Engineer: The target is phosphonate metabolism protein/1,5-bisphosphokinase (PRPP-forming) PhnN, from an unclassified Tropicimonas.

Target sequence: MAGRVFAVVGPSGAGKDTLMAEAARLRPDLHIVRRAITRRVAGGTESFDAVTEEEFLSRKTAGQFVFDWQAHGRRYGIPRSIDRALSEGRDVLFNGSRAIVAHAWEEYPGLTVILVTASVPTLARRLAERGRETPVEVAQRLARAVYEIPCGPPIRVVENDGTLASATRAFLGALQPLRI

Starting minibinder: SRKERQKEALEDAYEDLQPELIEFYISEIDGELSDKQLKLIENLIDVVKDIVNEDSPAYELAMEFIERYEAGEEFDIMQLLDVYEAVMEELEQ

Predicted starting complex, target first:
Amino acid sequence: MAGRVFAVVGPSGAGKDTLMAEAARLRPDLHIVRRAITRRVAGGTESFDAVTEEEFLSRKTAGQFVFDWQAHGRRYGIPRSIDRALSEGRDVLFNGSRAIVAHAWEEYPGLTVILVTASVPTLARRLAERGRETPVEVAQRLARAVYEIPCGPPIRVVENDGTLASATRAFLGALQPLRI
Amino acid sequence: SRKERQKEALEDAYEDLQPELIEFYISEIDGELSDKQLKLIENLIDVVKDIVNEDSPAYELAMEFIERYEAGEEFDIMQLLDVYEAVMEELEQ
């Protein structure tokens, strides 16, 4: 009885980290994946496994990643701990991006994407405040990005523009199996 | 006045940053800020630091955001907007 794979996507500005942390607290059975990234961060946030270029390539050669990619001069790897957690029947969450969804879906055909975002009208209004563009213009740009997410695995949207409690409830609900 | 200059500086910093916040949100980038985006965020942070002090109503909110950002936590657009709005409100009083 295998667990399910969820890729949590969306800009960090939508509260993705906070929701993943709350989900882990309320569901300790969840496996939260740490990406390996060739980015060094003083103090460490525990949101990723900071590695050198040499360490990354060594781990890749040793077959320690399910898949990996490059962006902005950095390397990203998803560790095989996902496979162990799934075999133990645990649901797995990893911090993904729109850019890697196709790769993850090839590896895990049952992948569900959780898109964490603010409400487009709310975000547009706040971003437009005292800015050059009107709220309508900003909303149109933001809405097109949401609707242009590549076709692929099922996407469940979590809008984070209320209380932490309401957003957490929606996030946990998005992790539940669909009911017929 | 001093408040008017501070307000103008904060507005200018945000005006430069706003299109990049939109680009970050709609981007297919792996949740990473570009060098341009980082520079503009840091400029806004510098302006905020020049405005707020321990007596400012927005101080704790601003410092919480700045500390999380400088610790390398994922960038939080909503928190940045909260800070911007709070500091602007303070300057408009």

Analyst: Nothing here is measured in a lab; the structures and the effect of each change are computer predictions.

Engineer: The first step makes S27D, K49R and M88I in the binder. Ser27 and Lys49 have no steady contact, and Met88 only grazes the target's Arg130. What happens?

Analyst: Predicted binding is weaker, so the starting design remains the incumbent. The variant has no reliable pose, and the sparse original contacts don't explain why.

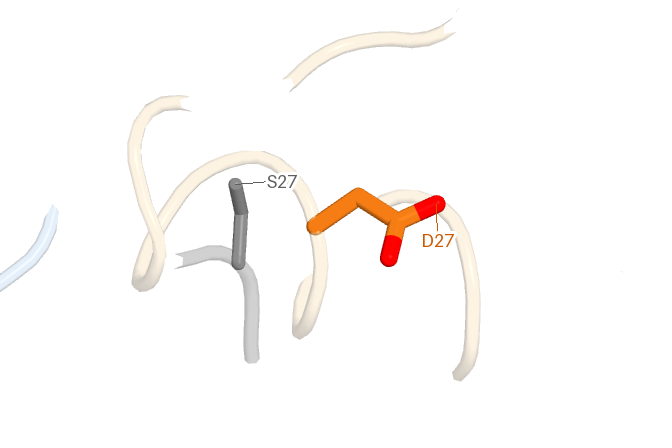
S27D has no target residue close enough to draw; close-ups show old side chains in gray, new ones in orange and target residues in blue. In every panel, a dashed line is a polar contact in that particular model; the text follows the consensus of the predictions, so the two can differ.

Engineer: What about Y25L? Tyr25, in the binder's first helix, lies against the target's Pro11, Leu123 and Leu142 and hydrogen-bonds to Thr117.

Analyst: It is predicted to be very damaging, and the complex can no longer be placed with confidence. Leucine is still hydrophobic, but probably too short to fill the space the ring occupies.

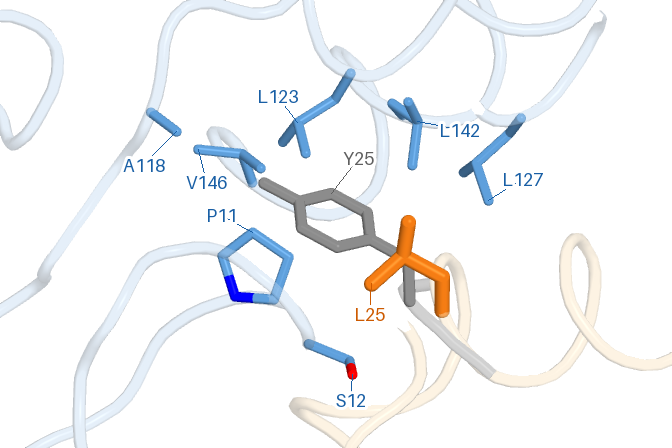
Y25L, with target residues including Pro11, Leu123 and Leu142.

Engineer: Next come I26Q, L33A and M78W. Ile26 touches the target's Leu142 and Ala145, Leu33 has no lasting contact, and Met78, in the fourth helix, rests on the target's Arg126.

Analyst: Predicted binding is much stronger, and this becomes the incumbent. The pose shifts. Trp78 spreads across the target's Ala118, Thr122, Leu123, Arg126 and Asn160 to Gly162, while Gln26 hydrogen-bonds to the backbone of Arg141. Ala33 stays out of contact. The broad indole ring is a plausible source of the gain, but no change is isolated.

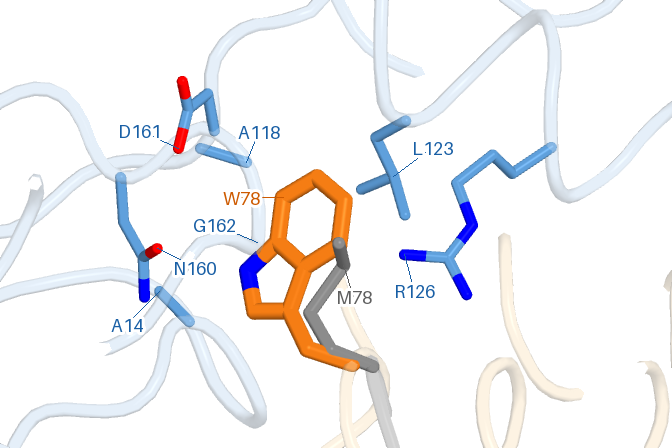
M78W, with target residues including Ala118, Leu123, Arg126 and Asn160 to Gly162.

Engineer: On that design, how do F24S, R68E and D76G fare? Phe24 covers the target's Ser12 and Gly13, while Arg68 and Asp76 both hydrogen-bond to its Thr18.

Analyst: They are predicted to impair binding severely, leaving no dependable pose. Removing a ring, reversing a charge and dropping a hydrogen-bonding side chain could each loosen the hold on this stretch of the target.

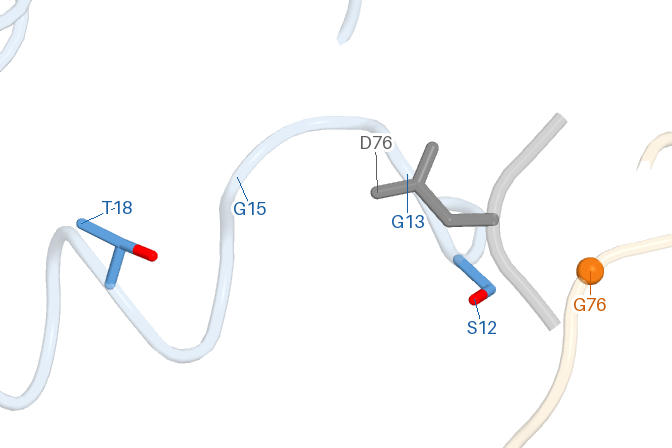
D76G, with the target's Ser12, Gly13, Gly15 and Thr18.

Engineer: And I29L? Ile29, in a binder loop, just brushes the target's Ser12 and His72.

Analyst: That is predicted to be advantageous and is carried forward. Leu29 settles against His72. Elsewhere, the binder gains hydrogen bonds from Ala71 to the target's Thr45 and Ser47 and from Glu74 to Gly13, though its Glu32 loses a salt bridge with Arg39. Moving the side chain's branch outward probably helps the loop fit.

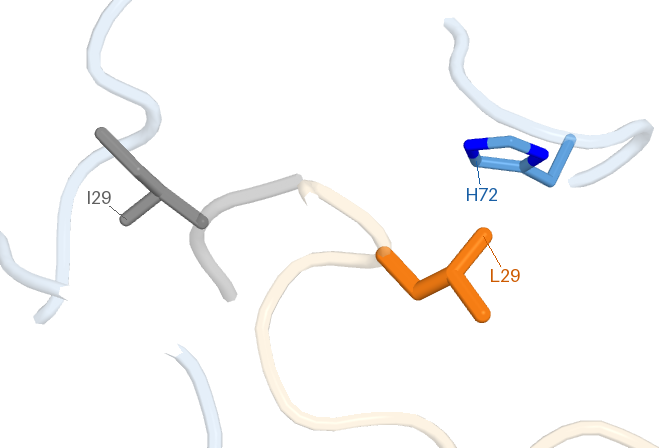
I29L, with the old binder laid onto the new pose and the target's His72 drawn.

Engineer: The next change is Y14R. Tyr14, in the first helix, hydrogen-bonds to the backbone of the target's Leu127.

Analyst: Predicted binding is far weaker. Arg14 finds no stable partner, the pose moves, and the binder's Phe24 comes off the target's Ser12 and Gly13. The lost bond may matter, and a positive charge probably sits poorly near the target's Arg130.

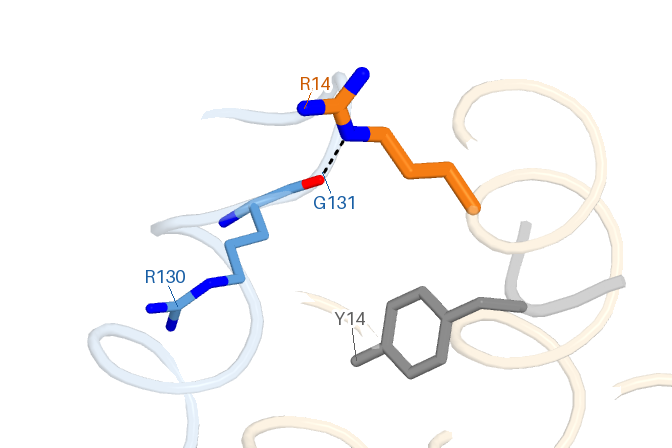
Y14R, with the old binder laid onto the new pose, beside the target's Arg130 and Gly131.

Engineer: Now take Q26R, D30E and E32S. Gln26 bonds to the target's Arg141 backbone and touches Ala145. In the loop, Asp30 leans on the target's Tyr76, and Glu32 hydrogen-bonds to that tyrosine and forms a salt bridge with Arg74.

Analyst: The set is predicted to be highly damaging. Arg26 keeps only the Ala145 contact, while Glu30 and Ser32 scarcely reach the target's Arg98 and His72, respectively. Losing an acid and adding a base probably suits this arginine-rich surface badly, though the effects can't be separated.

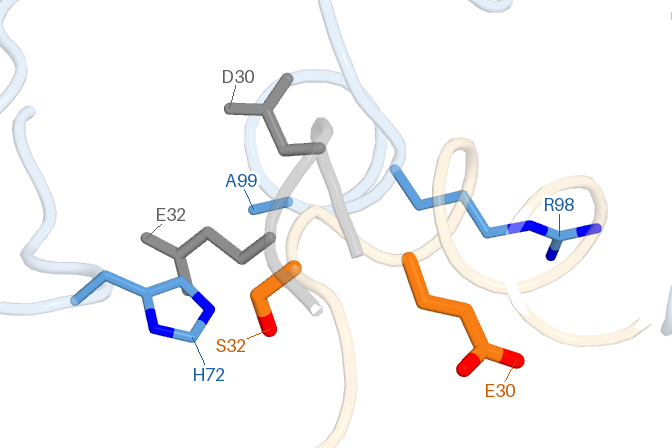
D30E and E32S, with the old binder laid onto the new pose, near the target's His72, Arg98 and Ala99.

Engineer: What about Y25W, D30S and E92K? Tyr25 holds its hydrophobic patch and hydrogen-bonds to the target's Thr117 and Ala118. Asp30 touches the target's Tyr76, and Glu92, in the fourth helix, pairs with Arg130.

Analyst: These are predicted to impair binding greatly. Trp25 keeps the packing but loses both hydrogen bonds, Ser30 hardly touches the target, and Lys92 puts a positive charge beside Arg130. Turning attraction into repulsion is a likely cost, so tryptophan can't be blamed alone.

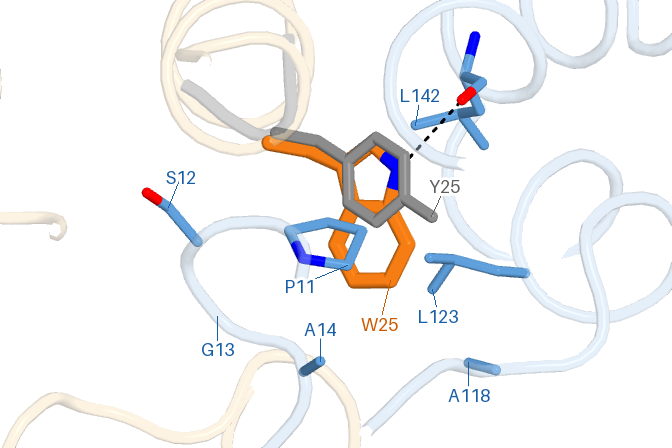
Y25W, with target residues including Pro11, Ala14, Ala118, Leu123 and Leu142.

Engineer: Then there are Q18I, E28S and W78E. Gln18 bonds to the target's Leu127 backbone, Glu28 forms a salt bridge with its Arg98, and Trp78 spans the patch around Leu123 and Asn160.

Analyst: Predicted binding is much weaker, and the pose changes. Ile18 cannot make the side-chain hydrogen bond, Ser28 loses contact, and Glu78 touches only the target's Gly13. New salt bridges form elsewhere, but apparently cannot make up for three lost anchors.

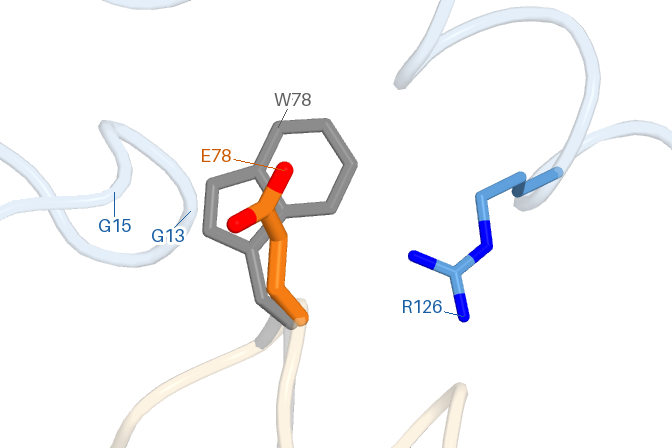
W78E, with the old binder laid onto the new pose, near the target's Gly13, Gly15 and Arg126.

Engineer: How about E73L? Glu73, in a binder loop, hydrogen-bonds through its backbone to the target's Ser47.

Analyst: It is predicted to be tolerated, with no real gain, so the incumbent stays. Leu73 lies against the target's Asp17 and Ser47. The acidic side chain seems dispensable, as fits a contact made by the backbone.

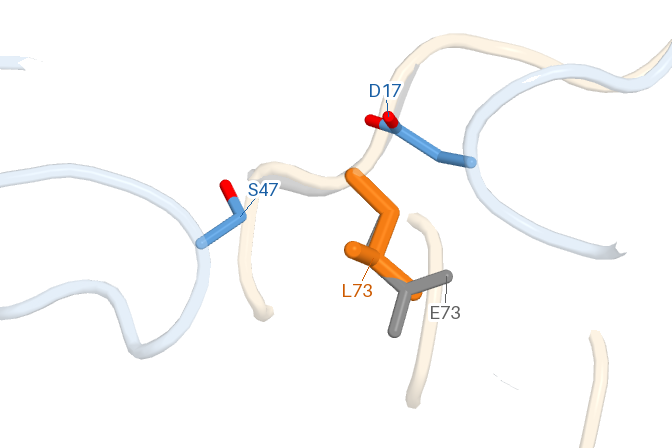
E73L, with the target's Asp17 and Ser47.

Engineer: And E85R? Glu85, in the fourth helix, forms a salt bridge with the target's Arg126 but also sits near its Glu129.

Analyst: Predicted binding is about the same, and the change is not kept. Arg85 pairs with Glu129 and lies against the like-charged Arg126. Either charge gets one attraction and one repulsion, which probably explains the tie.

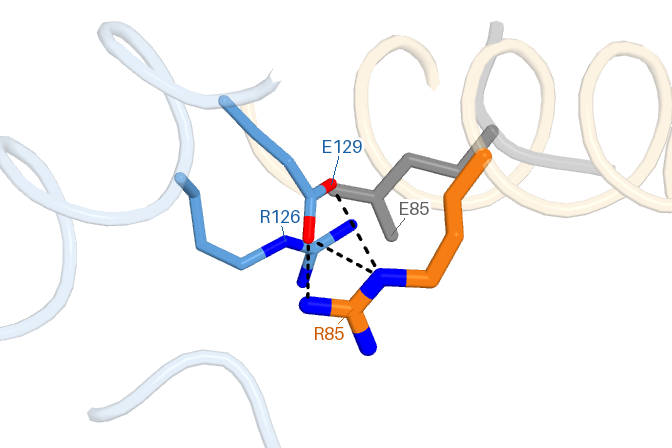
E85R, with the target's Arg126 and Glu129.

Engineer: What does Q26W do alone? Gln26 still touches the target's Ala145 and bonds to the Arg141 backbone.

Analyst: It is predicted to be severely damaging. Trp26 reaches the target's Pro11, Leu142, Ala145 and Tyr147 and bonds to the Leu142 backbone, yet the binder's Phe24, Ser27 and Ala71 each lose a contact. The bulky ring may gain its own packing by unseating other parts of the interface.

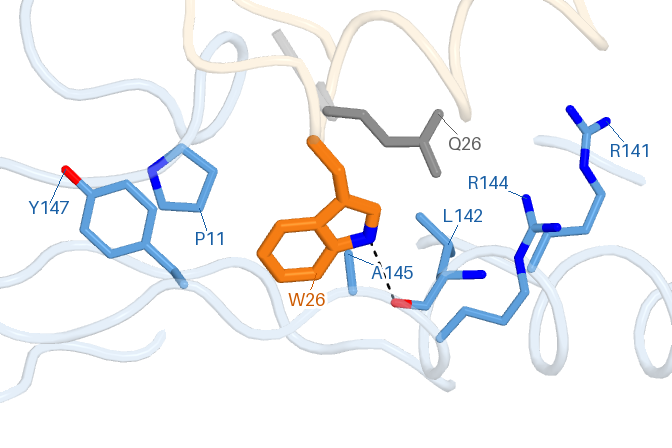
Q26W, with target residues including Pro11, Leu142, Ala145 and Tyr147.

Engineer: Next is E15V. Glu15, in the first helix, forms a salt bridge with the target's Arg132.

Analyst: The predicted effect is neutral, and the incumbent is unchanged. Val15 rests against Arg132, so nonpolar contact with the arginine may stand in for the charge pair.

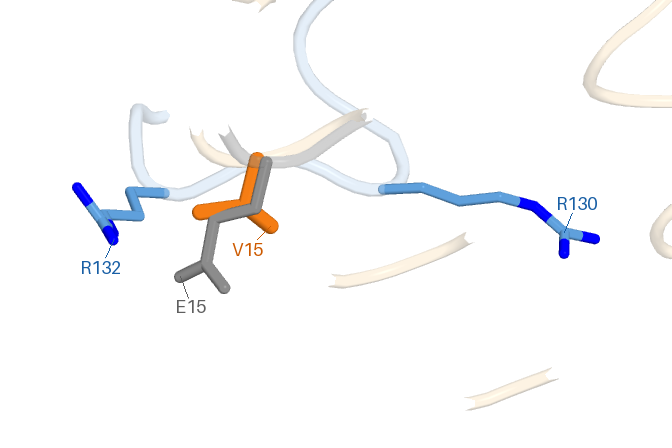
E15V, with the target's Arg130 and Arg132.

Engineer: What about E23P with L81A? Glu23 pairs with the target's Arg141, and Leu81, in the fourth helix, sits against its Arg126 and Leu127.

Analyst: The pair is predicted to impair binding sharply, and no trustworthy pose emerges. Proline removes the charge and may distort the first helix, while alanine probably leaves a gap where leucine sits. Either could be responsible.

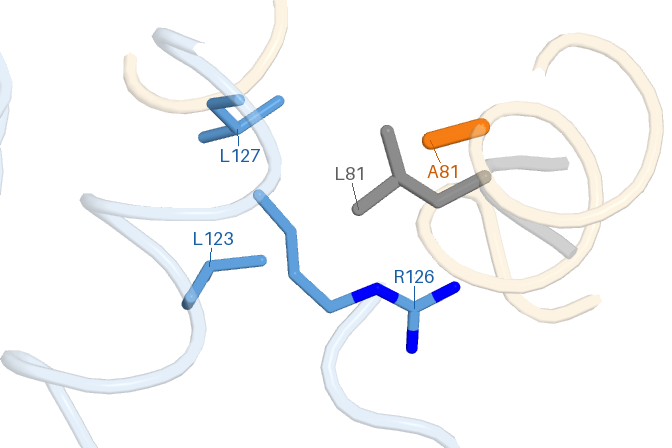
L81A, with the variant laid onto the earlier design's pose, beside the target's Leu123, Arg126 and Leu127.

Engineer: Now consider E73F and F75L, in the same loop. Glu73 has its backbone bond to the target's Ser47, and Phe75 only skims Gly13.

Analyst: They are predicted to improve binding, giving a new incumbent. Phe73 lies on the target's Asp17 and Ser47, and Leu75 remains marginal. The binder's Trp78 regains contact with Arg126, although its Tyr25 and Ala71 lose hydrogen bonds. Leucine at 73 reaches the same residues without benefit, so the gain may come from the broader ring, from Leu75, or from both.

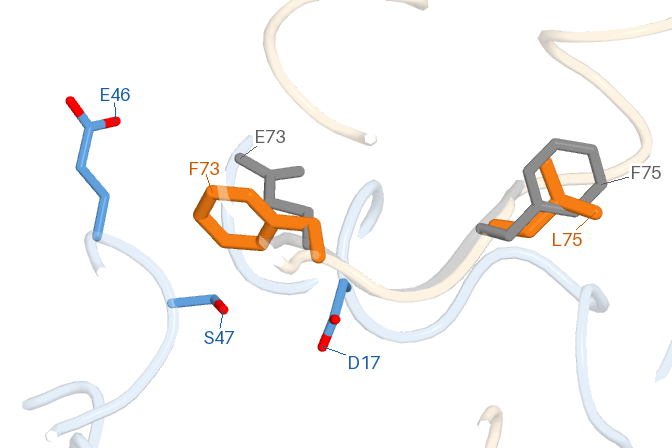
E73F and F75L, with the target's Asp17, Glu46 and Ser47.

Engineer: How do I22V and Q26L compare with that? Ile22 contacts the target's Val138 and Arg141, and Gln26 has its usual Arg141 bond and Ala145 contact.

Analyst: Predicted binding is essentially unchanged, and neither is adopted. Val22 touches the target's Arg141 and Leu142, and Leu26 covers those two plus Arg144 and Ala145. Packing by a medium-sized side chain can apparently replace the glutamine's hydrogen bond, at least alongside valine.

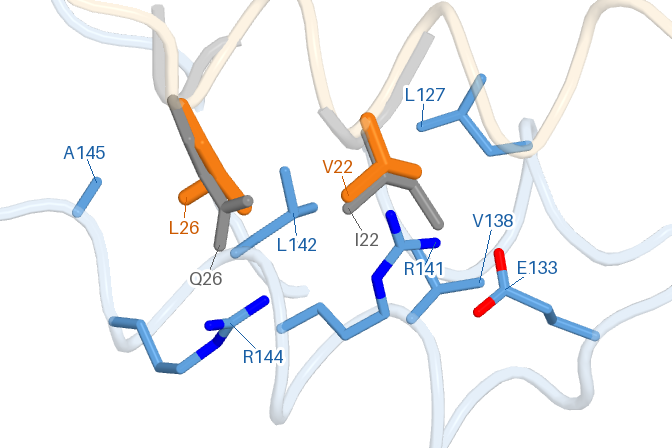
Q26L and I22V, with target residues including Val138, Arg141, Leu142, Arg144 and Ala145.

Engineer: And F73D, W78M and M88I? Phe73 lies on the target's Asp17 and Ser47, Trp78 covers its broad patch, and Met88 rests on the target's Arg130.

Analyst: Together they are predicted to be very damaging. Asp73 hydrogen-bonds to Ser47 but brings its negative charge beside Asp17. Met78 touches only Leu123, and Ile88 nearly loses Arg130. Repulsion and reduced packing probably both contribute.

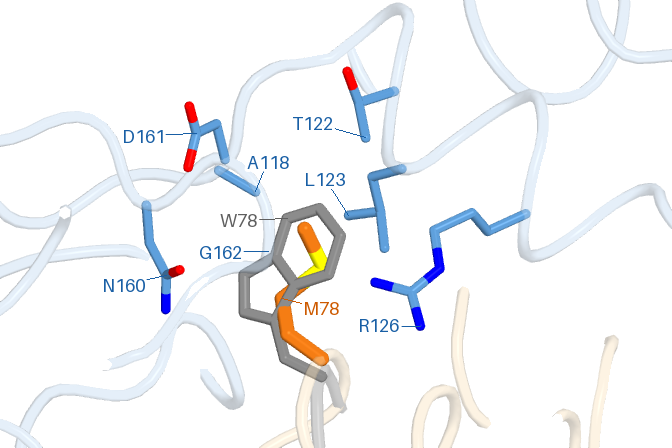
W78M, with the target's Ala118, Thr122, Leu123, Arg126 and Asn160 to Gly162.

Engineer: Which design is best overall?

Analyst: The incumbent carrying I26Q, I29L, L33A, E73F, F75L and M78W. Its interface is modelled with confidence, and its predicted binding is far stronger than the starting design's.

Final sequence: SRKERQKEALEDAYEDLQPELIEFYQSELDGEASDKQLKLIENLIDVVKDIVNEDSPAYELAMEFIERYEAGFELDIWQLLDVYEAVMEELEQ

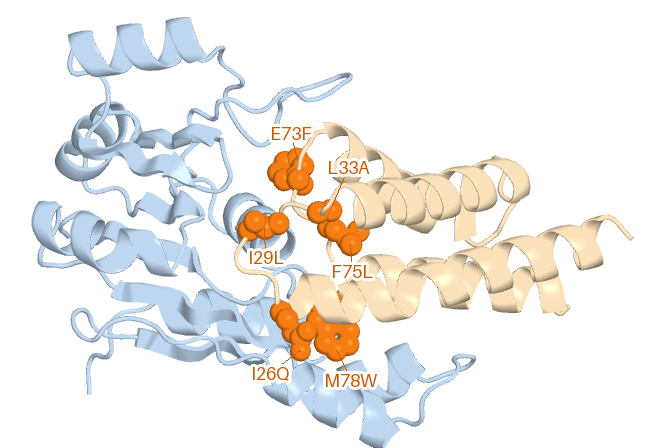
The final complex, with the target pale blue, the binder pale orange and side chains that differ from the start as orange spheres.

Engineer: So what does this target want from a binder?

Analyst: The predictions favor well-placed aromatic rings: Tyr25 against the target's Pro11, Leu123 and Leu142, and Tyr14 bonding to its Leu127 backbone. Trp78, between the target's Leu123 and Asn160 to Gly162, also looks central, though it is never changed alone. In the binder's loops, they favor leucine at 29 and Phe73 together with Leu75. Position 26 suits a medium-sized side chain such as glutamine or leucine.

Combined changes also suggest keeping the binder's Phe24 and Leu81 for packing, Gln18, Arg68 and Asp76 for hydrogen bonds, and glutamates at 23, 28, 32 and 92 facing target arginines. Positions 15 and 85 are more forgiving.

The predictions disfavor leucine at 25, tryptophan at 26 and arginine at 14. Less certainly, they argue against shrinking Trp78, putting proline in the first helix, or placing a like charge beside the target's Arg130 or Asp17 with no opposite charge to offset it.